# Reshaping a minibinder's interface with a VRR-NUC domain protein

The target was a VRR-NUC domain-containing protein. The site lay near the beginning of its chain, along a stretch of loop and helix offering hydrophobic side chains, polar groups and exposed backbone.

Target sequence: MTALQILSEMERQDRIRKAPSMPPNYIIATKFKDSSANELTKSIIKFIQLNGGQAERINTMGRVVDKRKKFKDVLGFTRTIGSVEWQKGTGTKGSADISATIKGRSVKIEVKFGKDVQSEAQRQYQESVERSGGIYYIAKDFESFYRWYNEQFS

The starting minibinder, 91 residues long: MSYKKLIKNVKKLAKSIESSDDYDQDEMHAIQDAFQDLMQAKKGSPEDKKEAKKLVRKLAKLLIKKAKKDDGNEQHIKVLKEYIKEVKKSD

Structure prediction before any mutation:
């Protein structure tokens, strides 16, 4: 049984537990993948969550926020005020892809897929996390992450 | 949940399913949720109950058609067929 298959079975058991009136054979599991950085990230987050941890993506890209408002003036005309704005992400430069709390520990996980290498900003971020007592891990595939997780938090 | 609310939700899901020929696991989980809601719903007219059952069966059949286009979906197809069978038994 691969680590991704174990994750699927963990999710199926969680869904069964949350739907006690449904026969177990009516409940299906997600097929998890690590075939891209995005898929690996989603699988890691789900695994941590299913094991009782907290995990989320670190948003460093920002997003578009529509802050325009429409109102009627004293003459009854509809006016628009405000603007469409770019909301900057809240992450630190060089931050990891995932921020997690696992069994009381602060954990930062960088997803390195393919030929990706750690930047200088990311190395400095790692040093800051580790100096502060946190755990920093570089995940290249789900099987290696799964083995590391069990070794680290057994 | 009322049958009218379930009908509204299932019609919305139908638009999403019909917008693509590709099989999507999120749509399978959404039909699983809709099936659970159908089996738990107690409020509404007999006409609304019959309509809700009809819509859930229709969506399950549509998803089976999409899932058959690719290998590896055999278990999902089996579960969808069980939903259709169970809905018919409660008629």
């Amino acid at each position: 049984m691969t680590a991704l298959q174990i994750l699927s079975e963990m999710e199926r058991q969680d869904r069964i537990r949350k739907a006690p009136s449904m026969p177990p054979n009516y409940i299906i599991a997600t097929k998890f993948k690590d075939s891209s950085a995005n898929e690996l990230t989603k699988s890691i987050i789900k695994f941590i969550q299913l094991n009782g941890g907290q995990a989320e993506r670190i948003n460093t890209m920002g997003r578009v926020v529509d802050k325009r408002k429409k109102f009627k003036d004293v003459l009854g005309f509809t006016r628009t005020i405000g603007s469409v704005e770019w909301q900057k992400g809240t992450g630190t430069k060089g931050s990891a892809d995932i921020s997690a709390t696992i069994k009381g520990r602060s954990v930062k996980i960088e997803v390195k897929f393919g030929k990706d290498v750690q930047s200088e900003a990311q190395r400095q971020y790692q040093e800051s996390v580790e100096r502060s007592g946190g755990i920093y891990y570089i995940a290249k595939d789900f099987e290696s992450f799964y083995r590391w997780y069990n070794e680290q938090f057994s | 949940m009322s049958y009218k609310k379930l009908i509204k939700n299932v019609k919305k899901l139908a638009k999403s399913i019909e917008s693509s020929d590709d099989y999507d696991q999120d749509e399978m989980h959404a039909i699983q949720d809709a099936f659970q809601d159908l089996m738990q719903a107690k409020k509404g007219s007999p006409e609304d109950k019959k309509e809700a059952k009809k819509l859930v069966r229709k969506l399950a059949k549509l998803l089976i058609k999409k899932a058959k286009k690719d290998d590896g979906n055999e278990q999902h197809i089996k579960v969808l067929k069980e939903y259709i069978k169970e809905v018919k038994k409660s008629d």

All structures and outcomes here were computed rather than measured, so every verdict on binding is a prediction from a modeled interface.

The binder met the site with helix 2, helix 4 and the loop before helix 4. Each candidate was made from, and compared with, the best design so far, called the reference.

## Helix 2 and the loop

Relative to the starting reference, Q32M/G72W made a far poorer predicted binder. Binder Q32 had rested against target I27 and hydrogen-bonded to the backbone of I28, while the binder's G72 backbone had bonded to target K31. The candidate could not be placed reliably. Methionine lacks glutamine's amide, and tryptophan may strain a loop shaped around glycine, so either swap could have been responsible.

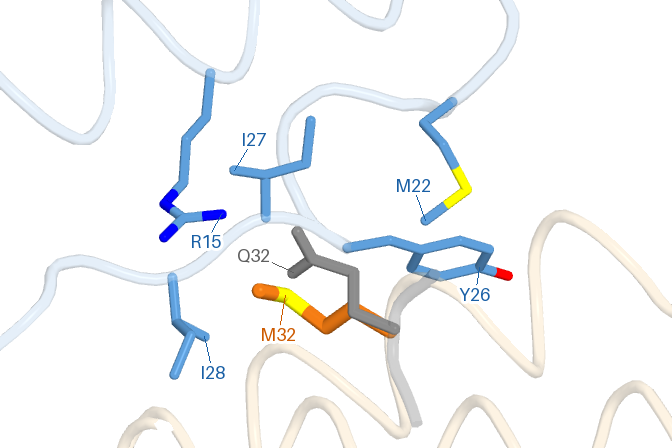
Q32M near target R15, M22, Y26, I27 and I28, with the old side chain gray, the new one orange and target residues blue. Throughout, dashed lines are the polar contacts of just the one model drawn; the text follows the consensus of the predictions, so the two can differ.

With Q25R/F35Y, the reference remained much the better predicted binder. Binder Q25 had lain against target T30 and K31, bonding to the latter's backbone, and binder F35 had touched target M22 and Y26. No dependable complex emerged afterward. Arginine may have been unwelcome beside the positively charged K31, though it was not tested alone.

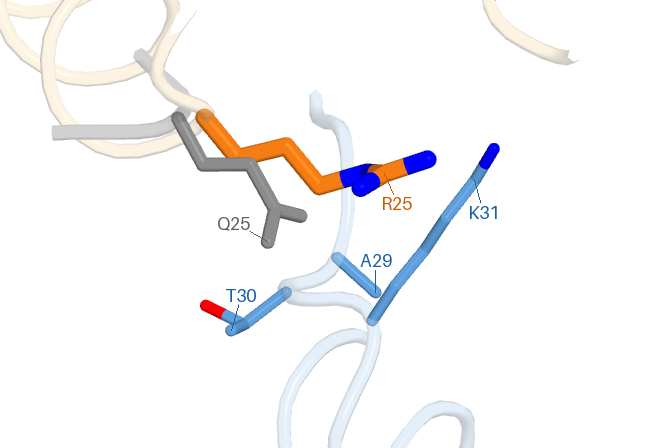
Q25R, overlaid on the earlier pose, beside target A29, T30 and K31.

For Q25Y/Q40D, the computed verdict was strongly unfavorable. Both binder glutamines had made hydrogen bonds, Q25 to the target backbone and Q40 to target S21, and the new binding geometry was uncertain. A bulky ring and a shorter, charged side chain might each have struggled to reproduce those bonds.

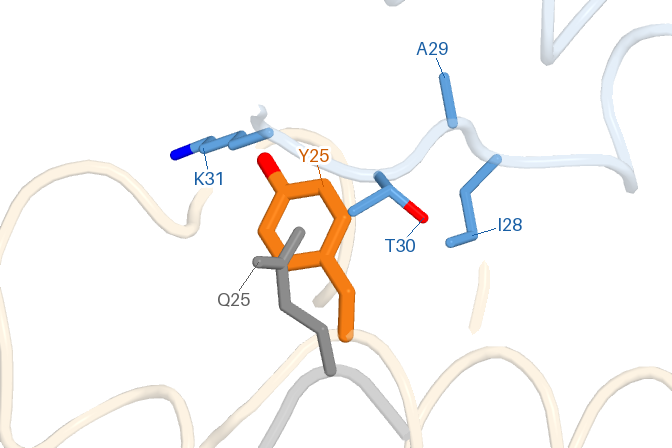
Q25Y, overlaid on the earlier pose, with target I28 through K31.

## Around target Y26

Judged against the reference, F35Y/E82I conferred improved predicted binding. Binder position 35 still contacted target M22 and Y26, and position 82 still leaned on that same Y26. Isoleucine plausibly offered the ring a better nonpolar surface than glutamate, but the unchanged contacts did not reveal which swap helped. Both were carried forward.

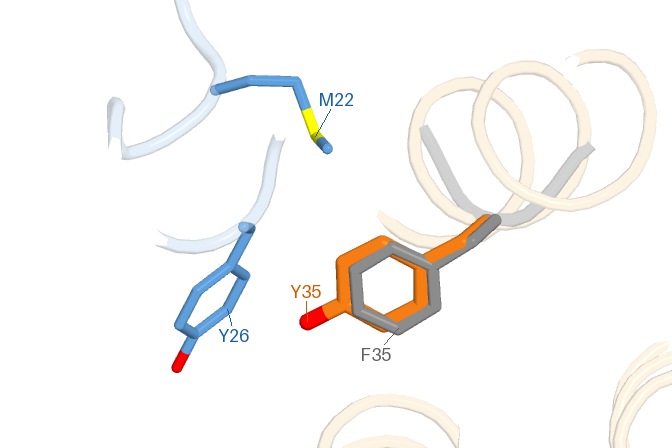
F35Y beside target M22 and Y26, with the old binder overlaid on the new pose.

## Facing target R15 and the I27 to K31 stretch

The K5R/M28Q candidate's modeled grip was far looser than before. Binder K5, in helix 1, had made no persistent contact, whereas binder M28 had sat against target I28. Putting a polar amide beside that hydrophobic residue seemed the likelier problem, although there was no trustworthy placement to confirm it.

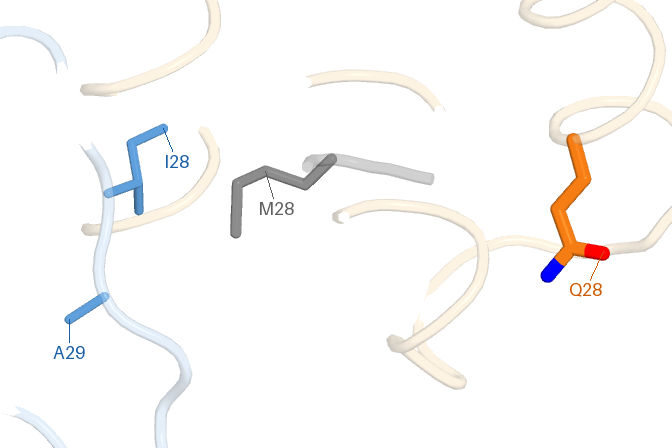
M28Q, overlaid on the earlier pose, near target I28 and A29.

Compared with the reference, V10I/H29W produced a much poorer predicted binder. Binder V10 had no steady partner on the target, but H29 had hydrogen-bonded to target R15 and T30. The candidate found no convincing position. Tryptophan is larger than histidine and lacks its acceptor nitrogen, which may have mattered, though an effect of V10I could not be excluded.

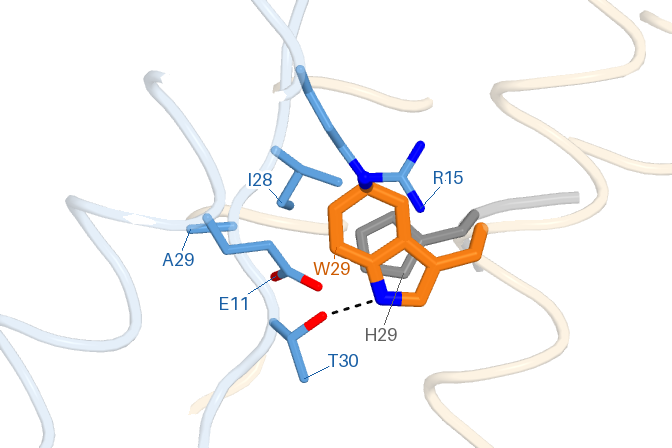
H29W among target E11, R15, I28, A29 and T30.

Q32K left the reference far ahead in predicted binding. In place of binder Q32's contacts with target I27 and I28, there was no well-defined interface. This swap came alone, suggesting that a long, positively charged side chain suited this largely hydrophobic patch poorly.

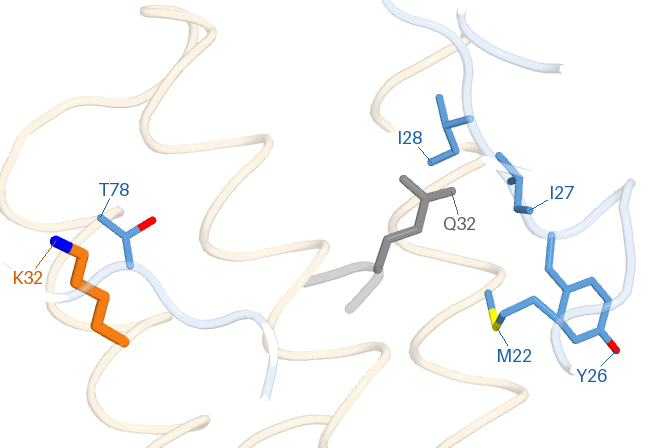
Q32K, overlaid on the earlier pose, near target M22, Y26, I27 and I28.

For D71W/G72D, the predicted verdict was sharply unfavorable. Binder D71 had made no lasting contact, while G72 had supplied the backbone bond to target K31. The candidate's placement was unresolved. Both replacements of G72 had now fared badly, hinting that the loop needed glycine's flexibility, but each had come with another swap.

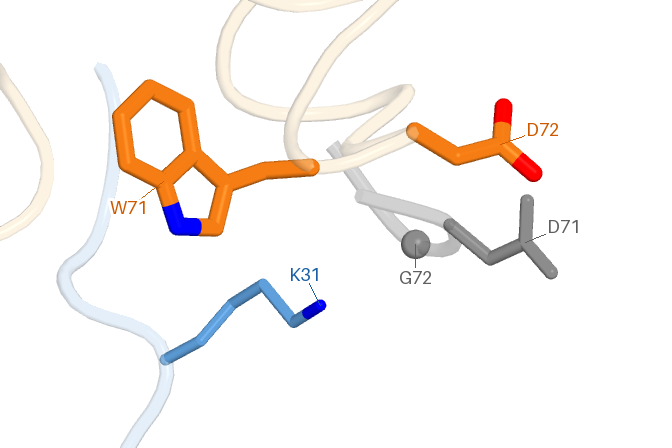
D71W/G72D, overlaid on the earlier pose, beside target K31.

Set against the reference, Q32S improved predicted binding. The binder's glutamine had touched target I27 and bonded to the I28 backbone, whereas serine only grazed target Y26. That bond was evidently dispensable. The contacts did not explain the gain, though a smaller residue may have let the helix settle more comfortably. S32 joined the reference.

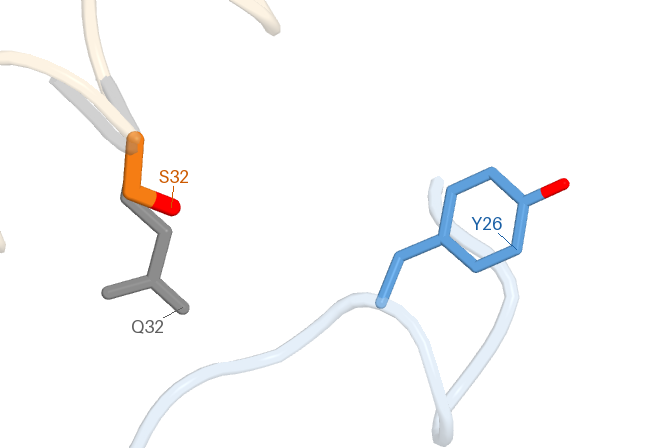
Q32S near target Y26, with the old binder overlaid on the new pose.

With Q25L, the computed grip became much looser. Binder Q25 had combined packing against target T30 and K31 with a backbone hydrogen bond, and the leucine version could not be docked with confidence. Leucine's side chain can pack but cannot hydrogen-bond. Together with the arginine and tyrosine candidates, this suggested a need for glutamine's particular reach and amide.

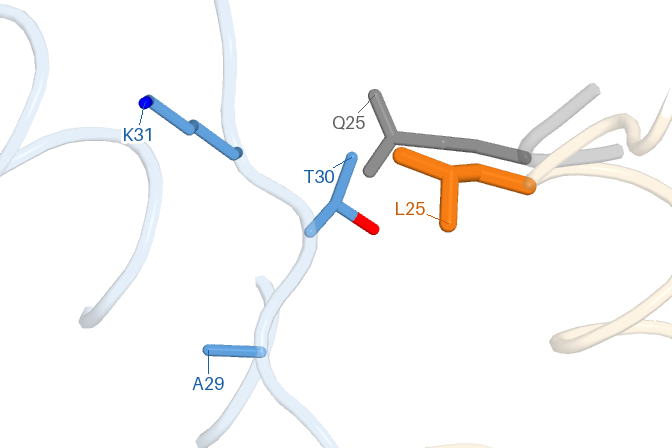
Q25L beside target A29, T30 and K31.

## Helix 2 beside target M22 and I28

Relative to the reference, M28A/Y35F made a better predicted binder. Binder A28 only brushed target I28, where methionine had packed, and the restored F35 kept its contacts with target M22 and Y26. Elsewhere, binder H29 gained contact with target I28, and binder G72 and N73 gained hydrogen bonds to target K31. Trimming methionine may have allowed this adjustment, but neither swap was isolated. Both were kept.

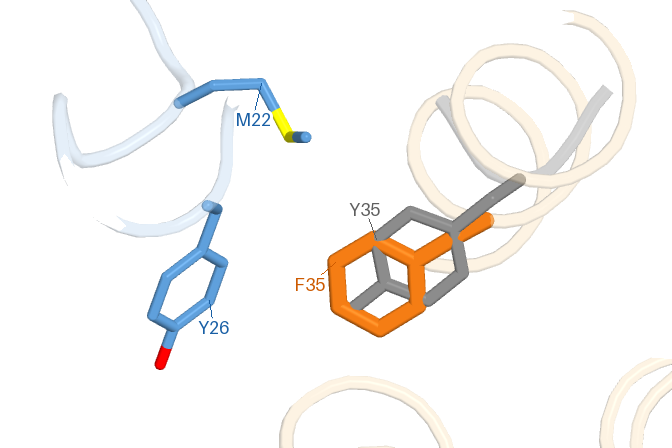
Y35F beside target M22 and Y26.

Q36H roughly matched the reference in predicted binding. Like the binder's glutamine, histidine lay against target M22, and it added a hydrogen bond to target S21. That bond may merely have replaced one to water. The reference kept Q36.

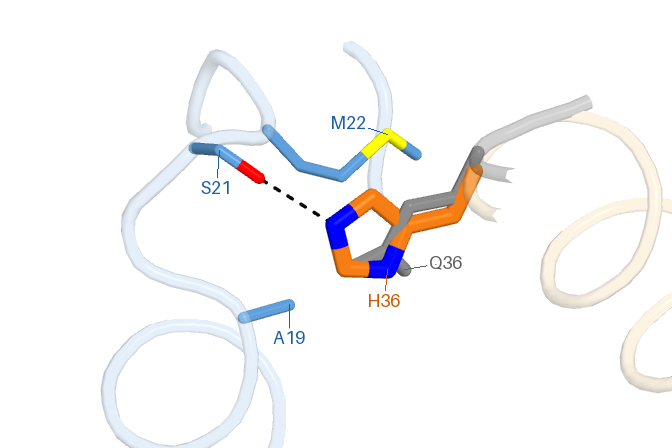
Q36H near target A19, S21 and M22.

For F35M, the computed verdict was about neutral. The binder's ring had contacted target M22 and Y26, while methionine scarcely reached Y26. Binder M39 gained contact with that tyrosine, perhaps compensating. F35 stayed in the reference.

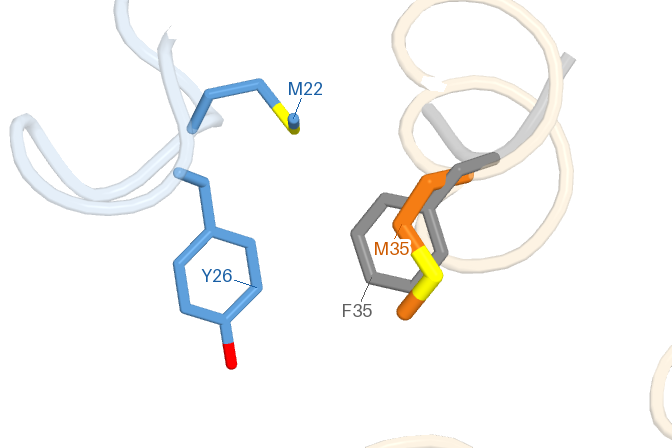
F35M with target M22 and Y26.

Judged against the reference, S32D/Q36F greatly diminished predicted binding. Binder S32 had lightly touched target M22, Y26 and I28, and binder Q36 had rested on that M22. No reliable arrangement followed. Burying aspartate's charge among those residues could have been costly, or phenylalanine could have crowded the site.

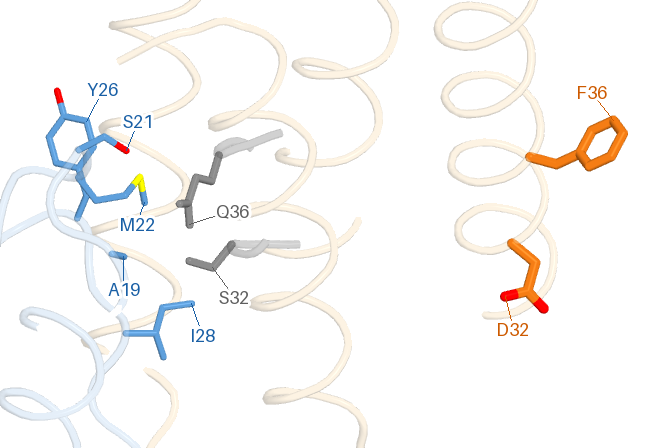
S32D/Q36F, overlaid on the earlier pose, near target A19, S21, M22, Y26 and I28.

## Helix 2 opposite target R15

The E27L/H29A candidate's predicted grip was far looser than before. Binder position 27 had no steady contact in either form. At position 29, histidine had bonded to target R15 and T30 and packed against R15 and I28; alanine offered a backbone bond to target R15 and contact with target A29.

The rest of the interface shifted too. Binder D33 gained a salt bridge to target R15, binder Q25 bonded to the target's A29 backbone, and binder A28 settled against target I28. However, binder G72 and N73 lost their bonds to target K31, and binder Q75 lost its bond to the target's I27 backbone. Histidine may therefore have helped align the wider interface, although H29A was not tested alone.

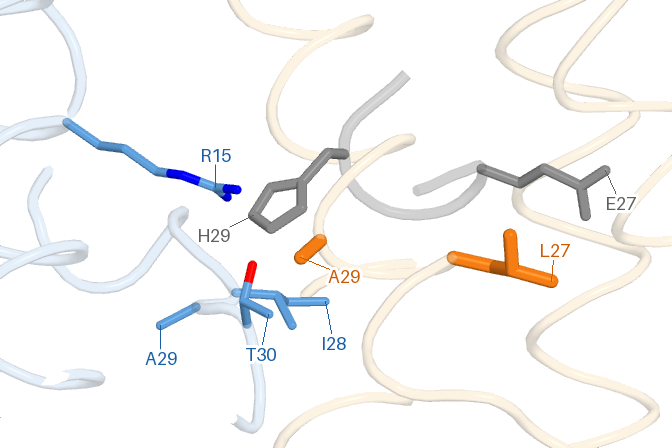
E27L/H29A with target R15, I28, A29 and T30.

## The whole interface

The best design came from the M28A/Y35F candidate. It differed from the start by M28A/Q32S/E82I and was predicted to bind far better, with a confidently modeled interface.

Final sequence: MSYKKLIKNVKKLAKSIESSDDYDQDEAHAISDAFQDLMQAKKGSPEDKKEAKKLVRKLAKLLIKKAKKDDGNEQHIKVLKIYIKEVKKSD

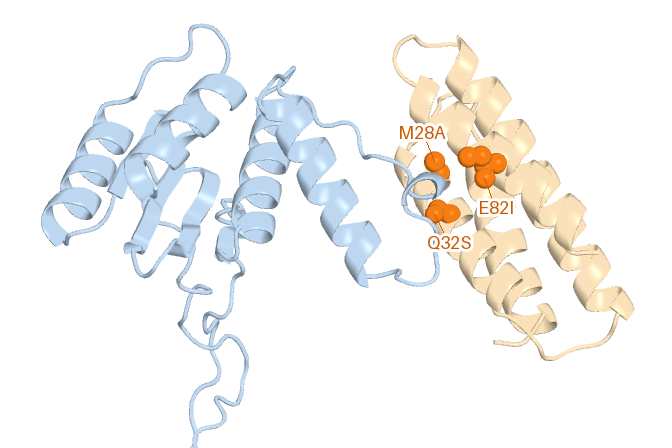
The final complex, with the target pale blue, the binder pale orange and side chains that differ from the start as orange spheres.

The predictions favored a binder that surrounded target M22, Y26 and I28 with nonpolar surface. Binder F35, V79, I82 and Y83 supplied much of it, with E86 hydrogen-bonding to target Y26. Methionine served about as well at binder position 35, as did histidine in place of Q36.

They also favored well-placed polar partners: binder Q25 for the target's K31 backbone, and binder H29 for target R15 and T30. Binder Q40 bonded to target S21, the binder's G72 and N73 held target K31, and binder Q75 and H76 bonded to the target backbone.

At binder position 32, the models preferred a small, neutral serine, and they accommodated alanine at 28. The clearest things to avoid were lysine at 32 and leucine at 25. Paired swaps also argued, less directly, against other replacements of Q25, replacing H29 or G72, glutamine at 28, and aspartate at 32 or 40.